# Shaping a minibinder for an Aurantiacibacter fasciclin domain-containing protein

The target, a fasciclin domain-containing protein from Aurantiacibacter: MMTKAFKAILAPAALIGMAACSPSGESEEIAVEDTSNETLATLIGGASDLSTASSILSDAGLQSLFDGSTPYSLFAPNDAAFAAADLSLGNAEDRAIRVAVLREHIVPGYLTVEDIVTAIESGGGSVEMQTMGSNTLTFSGDADKLVVRSSDGAEATLASPAMTGANGTVFPIDGVLKSLDAPG

The starting minibinder, 63 residues long: PPPVSPFWRDLFLKFIRQIIKNRGDKRRARALYRELRRRLAPFLDYLERELRDEIREVRRILR

Computed backbone of the complex, before any changes:
């Protein structure tokens, strides 16, 4: 007569552990300790393929923004993107234009690829966010091909893994998020 | 005017749900709360006012 008694002990502990493990959502928001202690300013300055973006940020006086405690997410065109866009960086005009362009690449807050991708899925294929400039950015695609489109029509794709730091994330992209022919 | 993209509100609620789910593990619930505050710092004044009941429950859990 093998009956009864021991099932009350068996069920609780083991199944609870397995169930907690099952919801995949747990794996992505775990204390993101893969975060660097470096600031955005340091991450950008140390990235060899972002030398043009780093130089523009320094020249524009925006490095102090990325050295603070307020989180930002920078969508930084890589050096190939700047070369392909044929942007005249060495000419007279200037810091005000470069600041205006850079602000279209900065989103307040600490974004991760995972959170953006989750929002794309929840939002029916896209999600939109304000920049520090006048444009908005619309995100689509997935973790393998994350696409960002400016409200002025410029579009780029994540070109290399995002770099997370103490106060935000750098997203290297393969294009400039400012339409060169934006009508005035 | 809505000053905060729905993205940040939805992320805030995602964190809230995860903190509540982990209320039996205070070390983990507190870690989730710290991460929430770190990522959403520019929006916390707005979101905590808008979602007052939710943040009150979180604070009770973390007590």
């Amino acid at each position: 007569m093998m009956t009864k008694a021991f099932k009350a002990i068996l069920a609780p502990a083991a199944l609870i552990g397995m169930a907690a493990c099952s919801p995949s959502g747990e794996s992505e928001e775990i204390a993101v300790e893969d975060t660097s202690n470096e600031t955005l300013a340091t991450l950008i300055g140390g990235a060899s393929d972002l030398s043009t973006a780093s130089s523009i940020l320094s020249d524009a006086g925006l490095q102090s923004l990325f050295d603070g405690s307020t989180p930002y997410s920078l969508f930084a065109p890589n050096d190939a993107a700047f070369a392909a866009a044929d942007l005249s960086l060495g000419n007279a005009e200037d810091r005000a234009i470069r600041v205006a362009v850079l602000r279209e690449h900065i989103v307040p807050g600490y974004l991760t690829v995972e959170d953006i991708v989750t929002a794309i899925e929840s939002g029916g294929g896209s999600v939109e966010m304000q920049t520090m400039g006048s444009n908005t950015l619309t995100f689509s695609g997935d973790a393998d091909k994350l696409v960002v489109r400016s409200s002025d029509g410029a579009e780029a794709t994540l070109a290399s893994p995002a770099m997370t730091g103490a106060n935000g994330t750098v997203f290297p992209i393969d294009g400039v998020l400012k339409s060169l022919d934006a009508p005035g | 005017p809505p000053p905060v993209s729905p993205f940040w509100r939805d992320l805030f609620l995602k964190f809230i749900r995860q903190i509540i789910k982990n209320r039996g593990d205070k070390r983990r619930a507190r870690a989730l709360y710290r991460e929430l505050r770190r990522r959403l710092a520019p929006f916390l004044d707005y979101l905590e006012r808008e979602l007052r009941d939710e943040i009150r429950e979180v604070r009770r859990i973390l007590r």

On the binder's first helix, F7 and W8 cover a largely nonpolar patch around target L111, while K14 pairs with target D115. From the second helix, R39 reaches target Y110 and D115, and the following loop, A41 to F43, lies against target P71, P108 and G109.

All structures here are computed, and every verdict on binding is a prediction drawn from a modeled interface, not a measurement.

## F7->M + K14->Q + P42->Y

If these replacements are the only differences from the start, does predicted binding remain the same? No, it decreases.

M7 lacks phenylalanine's contact with target V127, and neutral Q14 trades the salt bridge to target D115 for contact with target I30. Y42 spreads over target T70 to Y72, but binder R39 loses its backbone hydrogen bond to target Y110. Any of these changes could contribute.

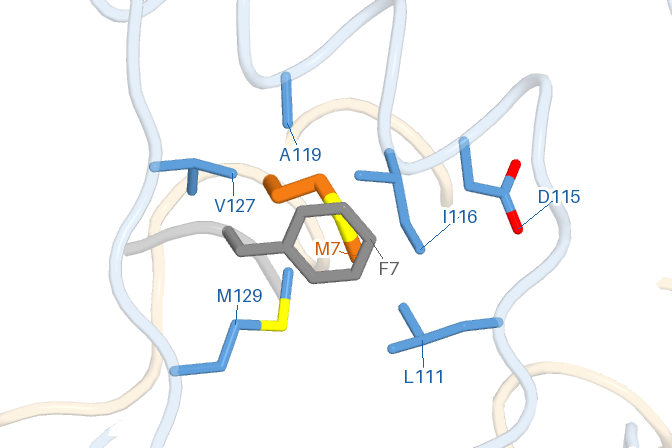
F7->M beside target L111, V127 and M129, with the old side chain gray, the new one orange and target residues blue. These views use one predicted model apiece and draw its polar contacts as dashes; the text follows the consensus of the predictions, so the two can differ.

## L11->P + K21->E + R39->D

What happens to predicted binding in this mutant? It goes down sharply.

No reliable bound arrangement emerges. Aspartate puts a negative charge where R39 pairs with acidic target D115, and proline may disrupt the first helix where L11 touches that same residue. Binder K21 has only a glancing contact to lose.

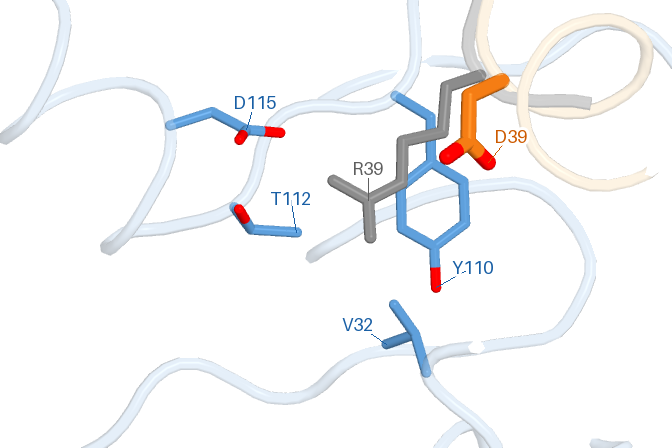
R39->D, overlaid on the earlier pose, near target Y110 and D115.

## K14->R + Q18->E + L32->A

If we swap in this mutant, does the binder hold onto the target any differently? Yes, it is predicted to hold on better, and it becomes the running best.

R14 keeps the salt bridge to target D115 as the binder shifts, while neither E18 nor the second helix's A32 makes a lasting contact. Arginine's broad charged tip may suit the aspartate, but the gain cannot be assigned to one replacement.

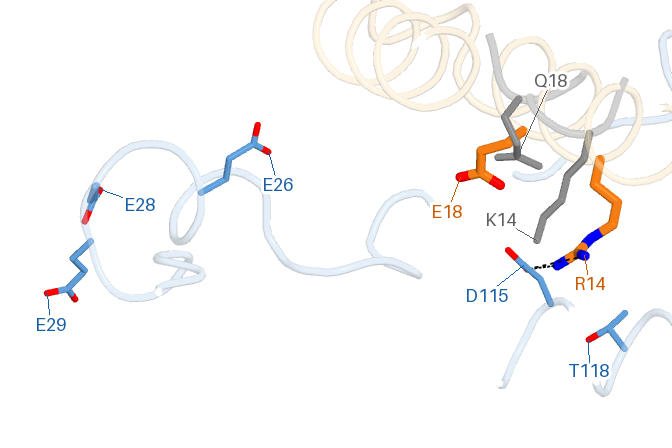
K14->R + Q18->E with target E26, E29 and D115.

## F43->V

Keep or toss F43->V, binding-wise? Toss; predicted binding worsens greatly.

The phenylalanine rests against target P108, whereas valine finds no stable contact, and binder R38 also loses its hydrogen bond to the backbone of target A166. Aromatic rings pack well against proline, and valine is probably too short to substitute.

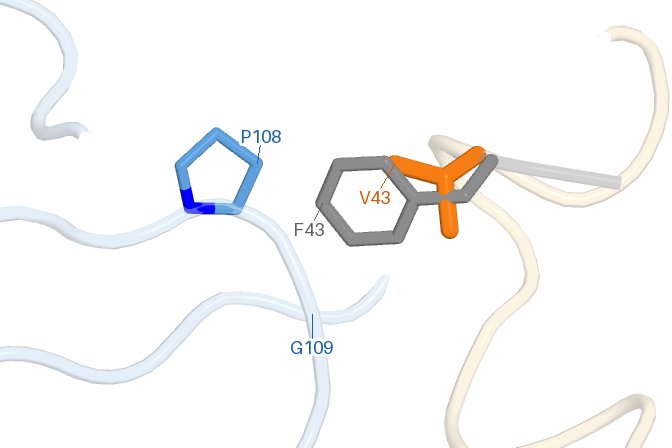
F43->V beside target P108 and G109.

## L11->K + R14->H + R17->V

Weaker or stronger: the binder with these first-helix replacements? Much weaker, by prediction.

Its placement on the target is uncertain. Histidine is shorter than arginine and mostly neutral, so it probably cannot sustain the salt bridge to target D115. Binder L11 and R17 offer little direct contact, though replacing them could affect the helix.

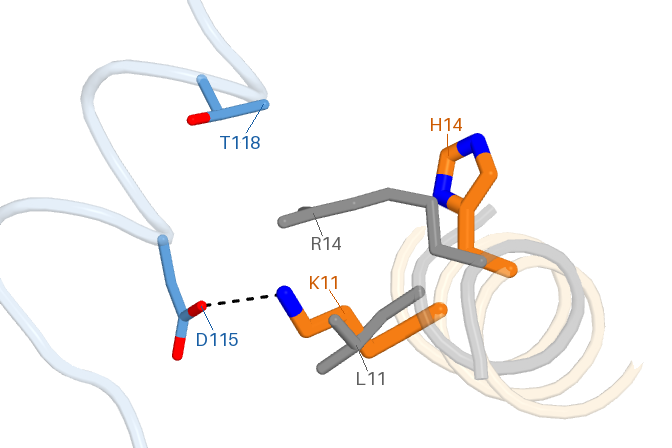
L11->K + R14->H near target D115 and T118.

## P3->K + R14->V

Would you keep this mutant or drop it? Drop it; modeled binding suffers badly.

There is no trustworthy pose to inspect. Binder P3, near the chain's start, only grazes target Q130, so the likelier cause is that valine cannot replace R14's charge pairing with target D115.

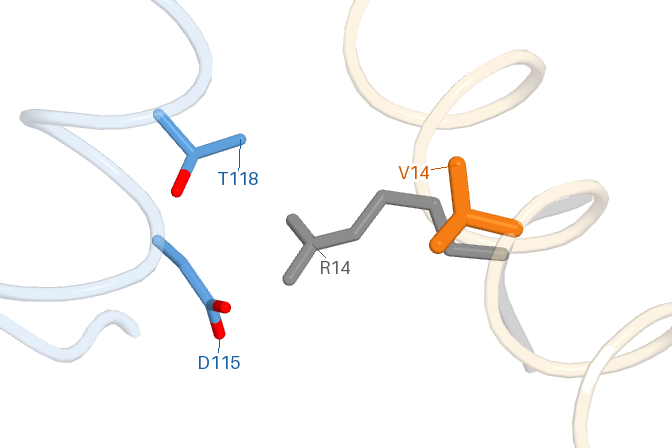
R14->V, overlaid on the earlier pose, near target D115 and T118.

## R17->L + R23->L

If only these replacements separate a mutant from the running best, does predicted binding stay the same? No, it falls steeply.

The mutant has no well-defined docking position. Neither R17 in the first helix nor R23 in the next loop steadily touches the target, so the contacts leave this result unexplained.

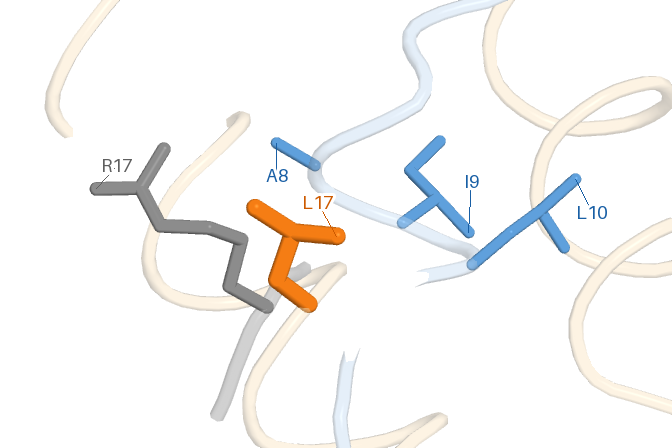
R17->L, overlaid on the earlier pose, with target A8, I9 and L10.

## R39->A + F43->Y

What happens to binding with this pair? It is predicted to drop a long way.

No dependable complex appears. Alanine removes the side chain that lies against target Y110 and pairs with target D115, a plausible cause. The tyrosine, at the position facing target P108, cannot be judged separately here.

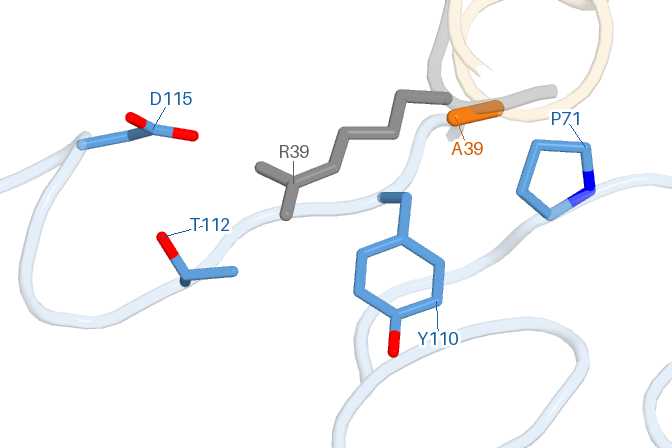
R39->A, overlaid on the earlier pose, near target Y110 and D115.

## P42->F

If we swap in P42->F, does the binder's hold change? Yes, it loses much of its predicted hold.

Phenylalanine adds target T70 and Y72 to this position's contacts but leaves target G109. The binder moves, and its R39 loses the backbone hydrogen bond to target Y110. Compact, rigid proline may set a loop shape that matters more than extra contact.

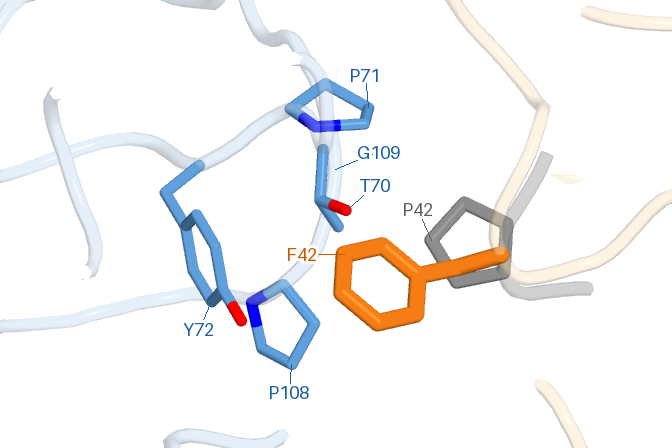
P42->F among target T70, P71, Y72, P108 and G109.

## R28->Y

R28->Y: keep or toss? Toss; computed binding is far worse.

Neither side chain at this second-helix position engages the target consistently. The binder repositions and even gains contacts, including W8 against target P108, so the contacts offer no clear explanation.

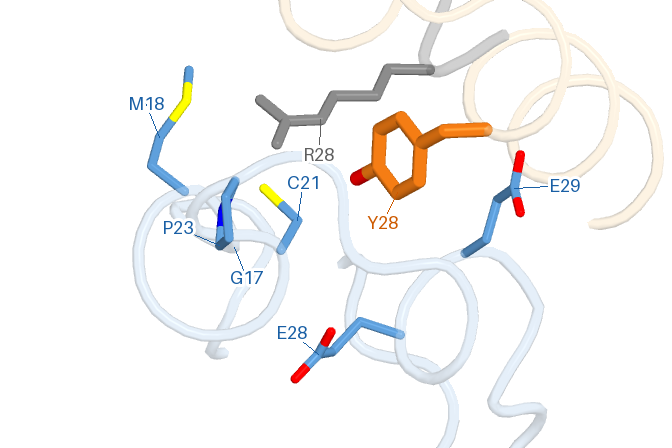
R28->Y with target M18, P23, E28 and E29.

## F7->L + L11->I + R39->Y

Is the binder weaker or stronger with this trio? Far weaker, in the prediction.

The mutant cannot be placed with confidence. Tyrosine lacks R39's charge for target D115, and leucine may fill less of F7's patch around target L111, V127 and M129. Binder L11 only brushes the target beforehand.

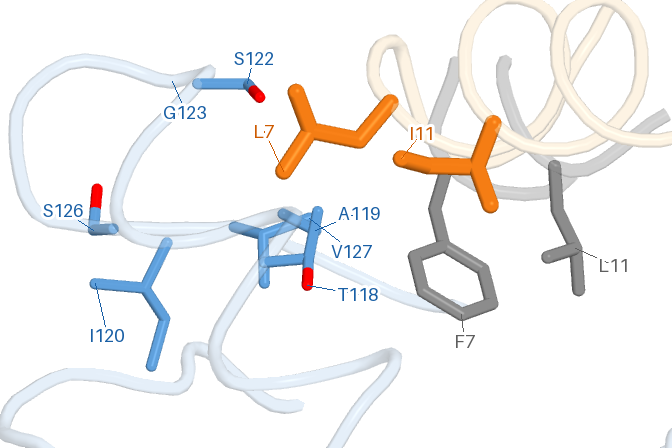
F7->L + L11->I, overlaid on the earlier pose, near target T118, A119 and V127.

## I20->L + R39->M + A41->S

Would you keep or drop this combination? Drop it; predicted binding suffers heavily.

The bound geometry is unresolved. Methionine is long but uncharged, so it cannot form R39's salt bridge to target D115. Serine also adds polarity where A41 meets target P71, while binder I20 has no regular target contact to lose.

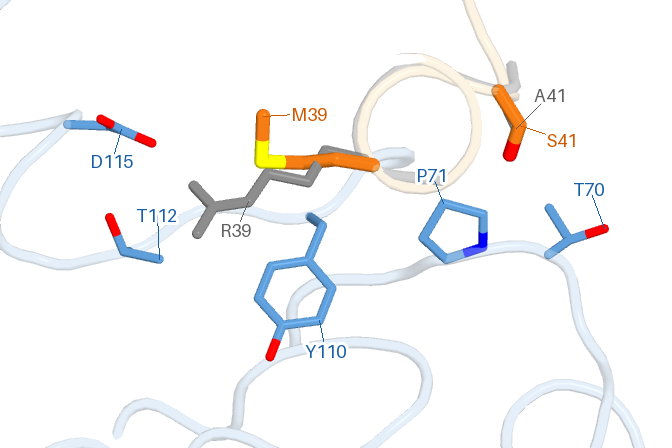
R39->M + A41->S, overlaid on the earlier pose, near target P71, Y110 and D115.

## R14->K + P42->H

With just these differences from the running best, is predicted binding unchanged? No, it decreases greatly.

K14 still pairs with target D115. H42 gains a hydrogen bond to the backbone of target P71 but, like tyrosine and phenylalanine here, gives up target G109. That pattern suggests proline fits best, although the return to lysine may also cost something.

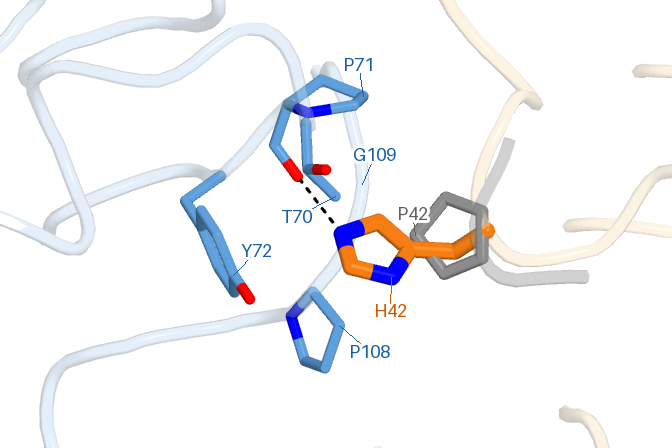
P42->H among target T70, P71, Y72, P108 and G109.

## P3->Y + R38->W + P42->N

Where does predicted binding go in this mutant? Far down.

No convincing pose results. Tryptophan may forfeit R38's hydrogen bond to the backbone of target A166, and asparagine removes the proline nestled against target P71, P108 and G109. Binder P3 has little contact at stake.

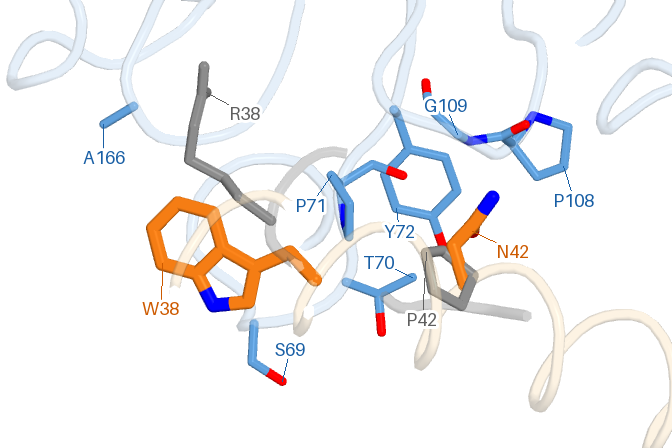
R38->W + P42->N near target P71, P108 and A166.

## S5->D

If we swap in S5->D, does the binder hold on any differently? Yes, its predicted hold improves, making this the running best.

In the binder's opening loop, serine hydrogen-bonds to the backbone of target E128. Aspartate instead lies against target M129 and Q130, hydrogen-bonding to the latter's backbone and side chain. The binder shifts, bringing its F15 onto target I30 and W8 onto target Y110. The carboxylate, a good hydrogen-bond acceptor, seems to suit this strand.

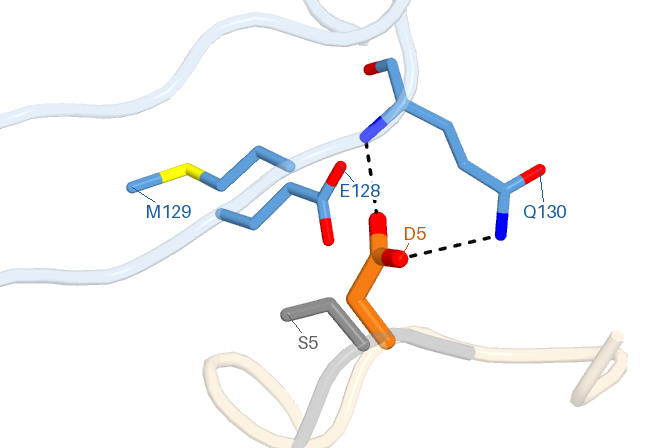
S5->D beside target E128, M129 and Q130.

## A32->L + F43->Y

Keep or toss this pair? Keep; predicted binding improves, and both replacements enter the running best.

Restored L32 reaches target I30 and V32, a nonpolar surface that alanine hardly meets. Y43 preserves the ring contact with target P108 and adds a hydrogen bond to its backbone. Binder R28 also gains a hydrogen bond to the backbone of target I30. Either replacement could supply the benefit, and the result points to alanine as the likelier problem in R39->A + F43->Y.

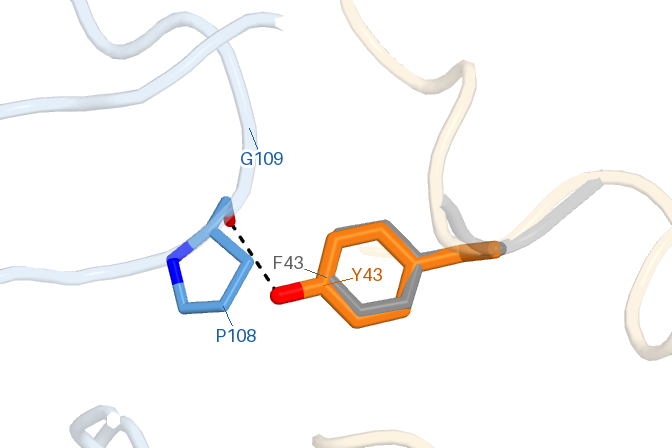
F43->Y beside target P108 and G109, with the earlier binder overlaid on the mutant's pose.

## R28->S + R39->K

Weaker or stronger with these replacements? Much weaker, as modeled.

The binder's position becomes uncertain. Serine is probably too short for R28's bond to target I30. Lysine keeps R39's charge but lacks the flat tip that may help it fit target Y110 and D115 together.

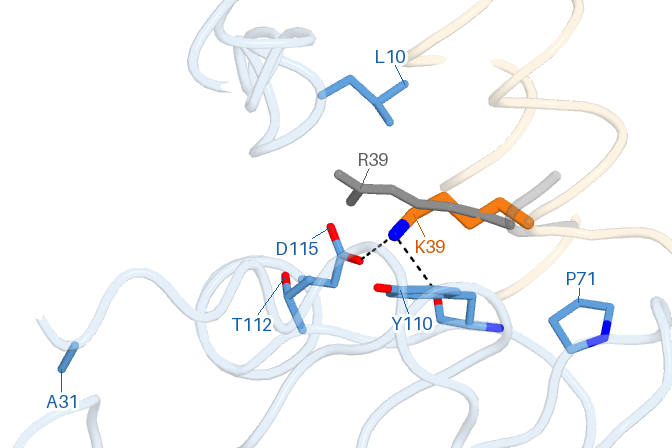
R39->K near target Y110, T112 and D115.

## The overall best design

The best design carries S5->D + K14->R + Q18->E + F43->Y, with position 32 back at leucine. It is predicted to bind far better than the start, and its interface is modeled with confidence.

Its sequence: PPPVDPFWRDLFLRFIREIIKNRGDKRRARALYRELRRRLAPYLDYLERELRDEIREVRRILR

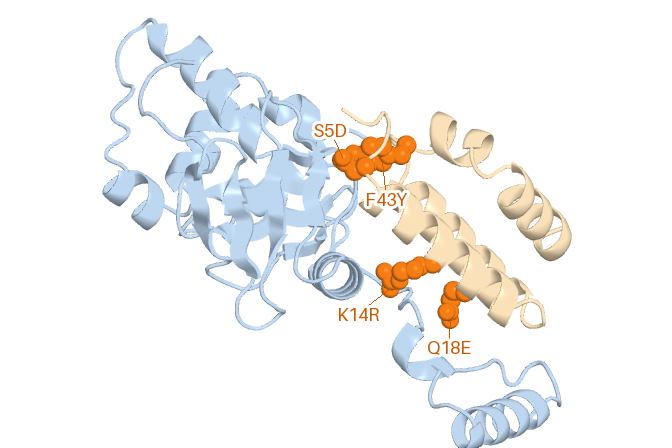
The final complex, with the target pale blue, the binder pale orange and side chains that differ from the start as orange spheres.

## What this target wants

The predictions favor arginines at binder positions 14 and 39 around target D115, with R38 and R39 lying against target Y110. They favor aromatic F7 and W8 over the patch around target L111, and aspartate at position 5 beside target Q130. In the binder loop facing target P71 and P108, they favor proline at 42 and an aromatic ring at 43, tyrosine in the best design. Nonpolar binder F15 and L32 cover target I30, whose backbone bonds to binder R28.

The predictions argue against losing the positive charge at binder position 14 or 39, enlarging 42 or shrinking 43, though the charge evidence comes from combined replacements. Binder E18 sits near like-charged target E29, so its presence is no proof that it helps. Even binder arginines without a steady contact deserve caution, since replacing them can sharply lower predicted binding.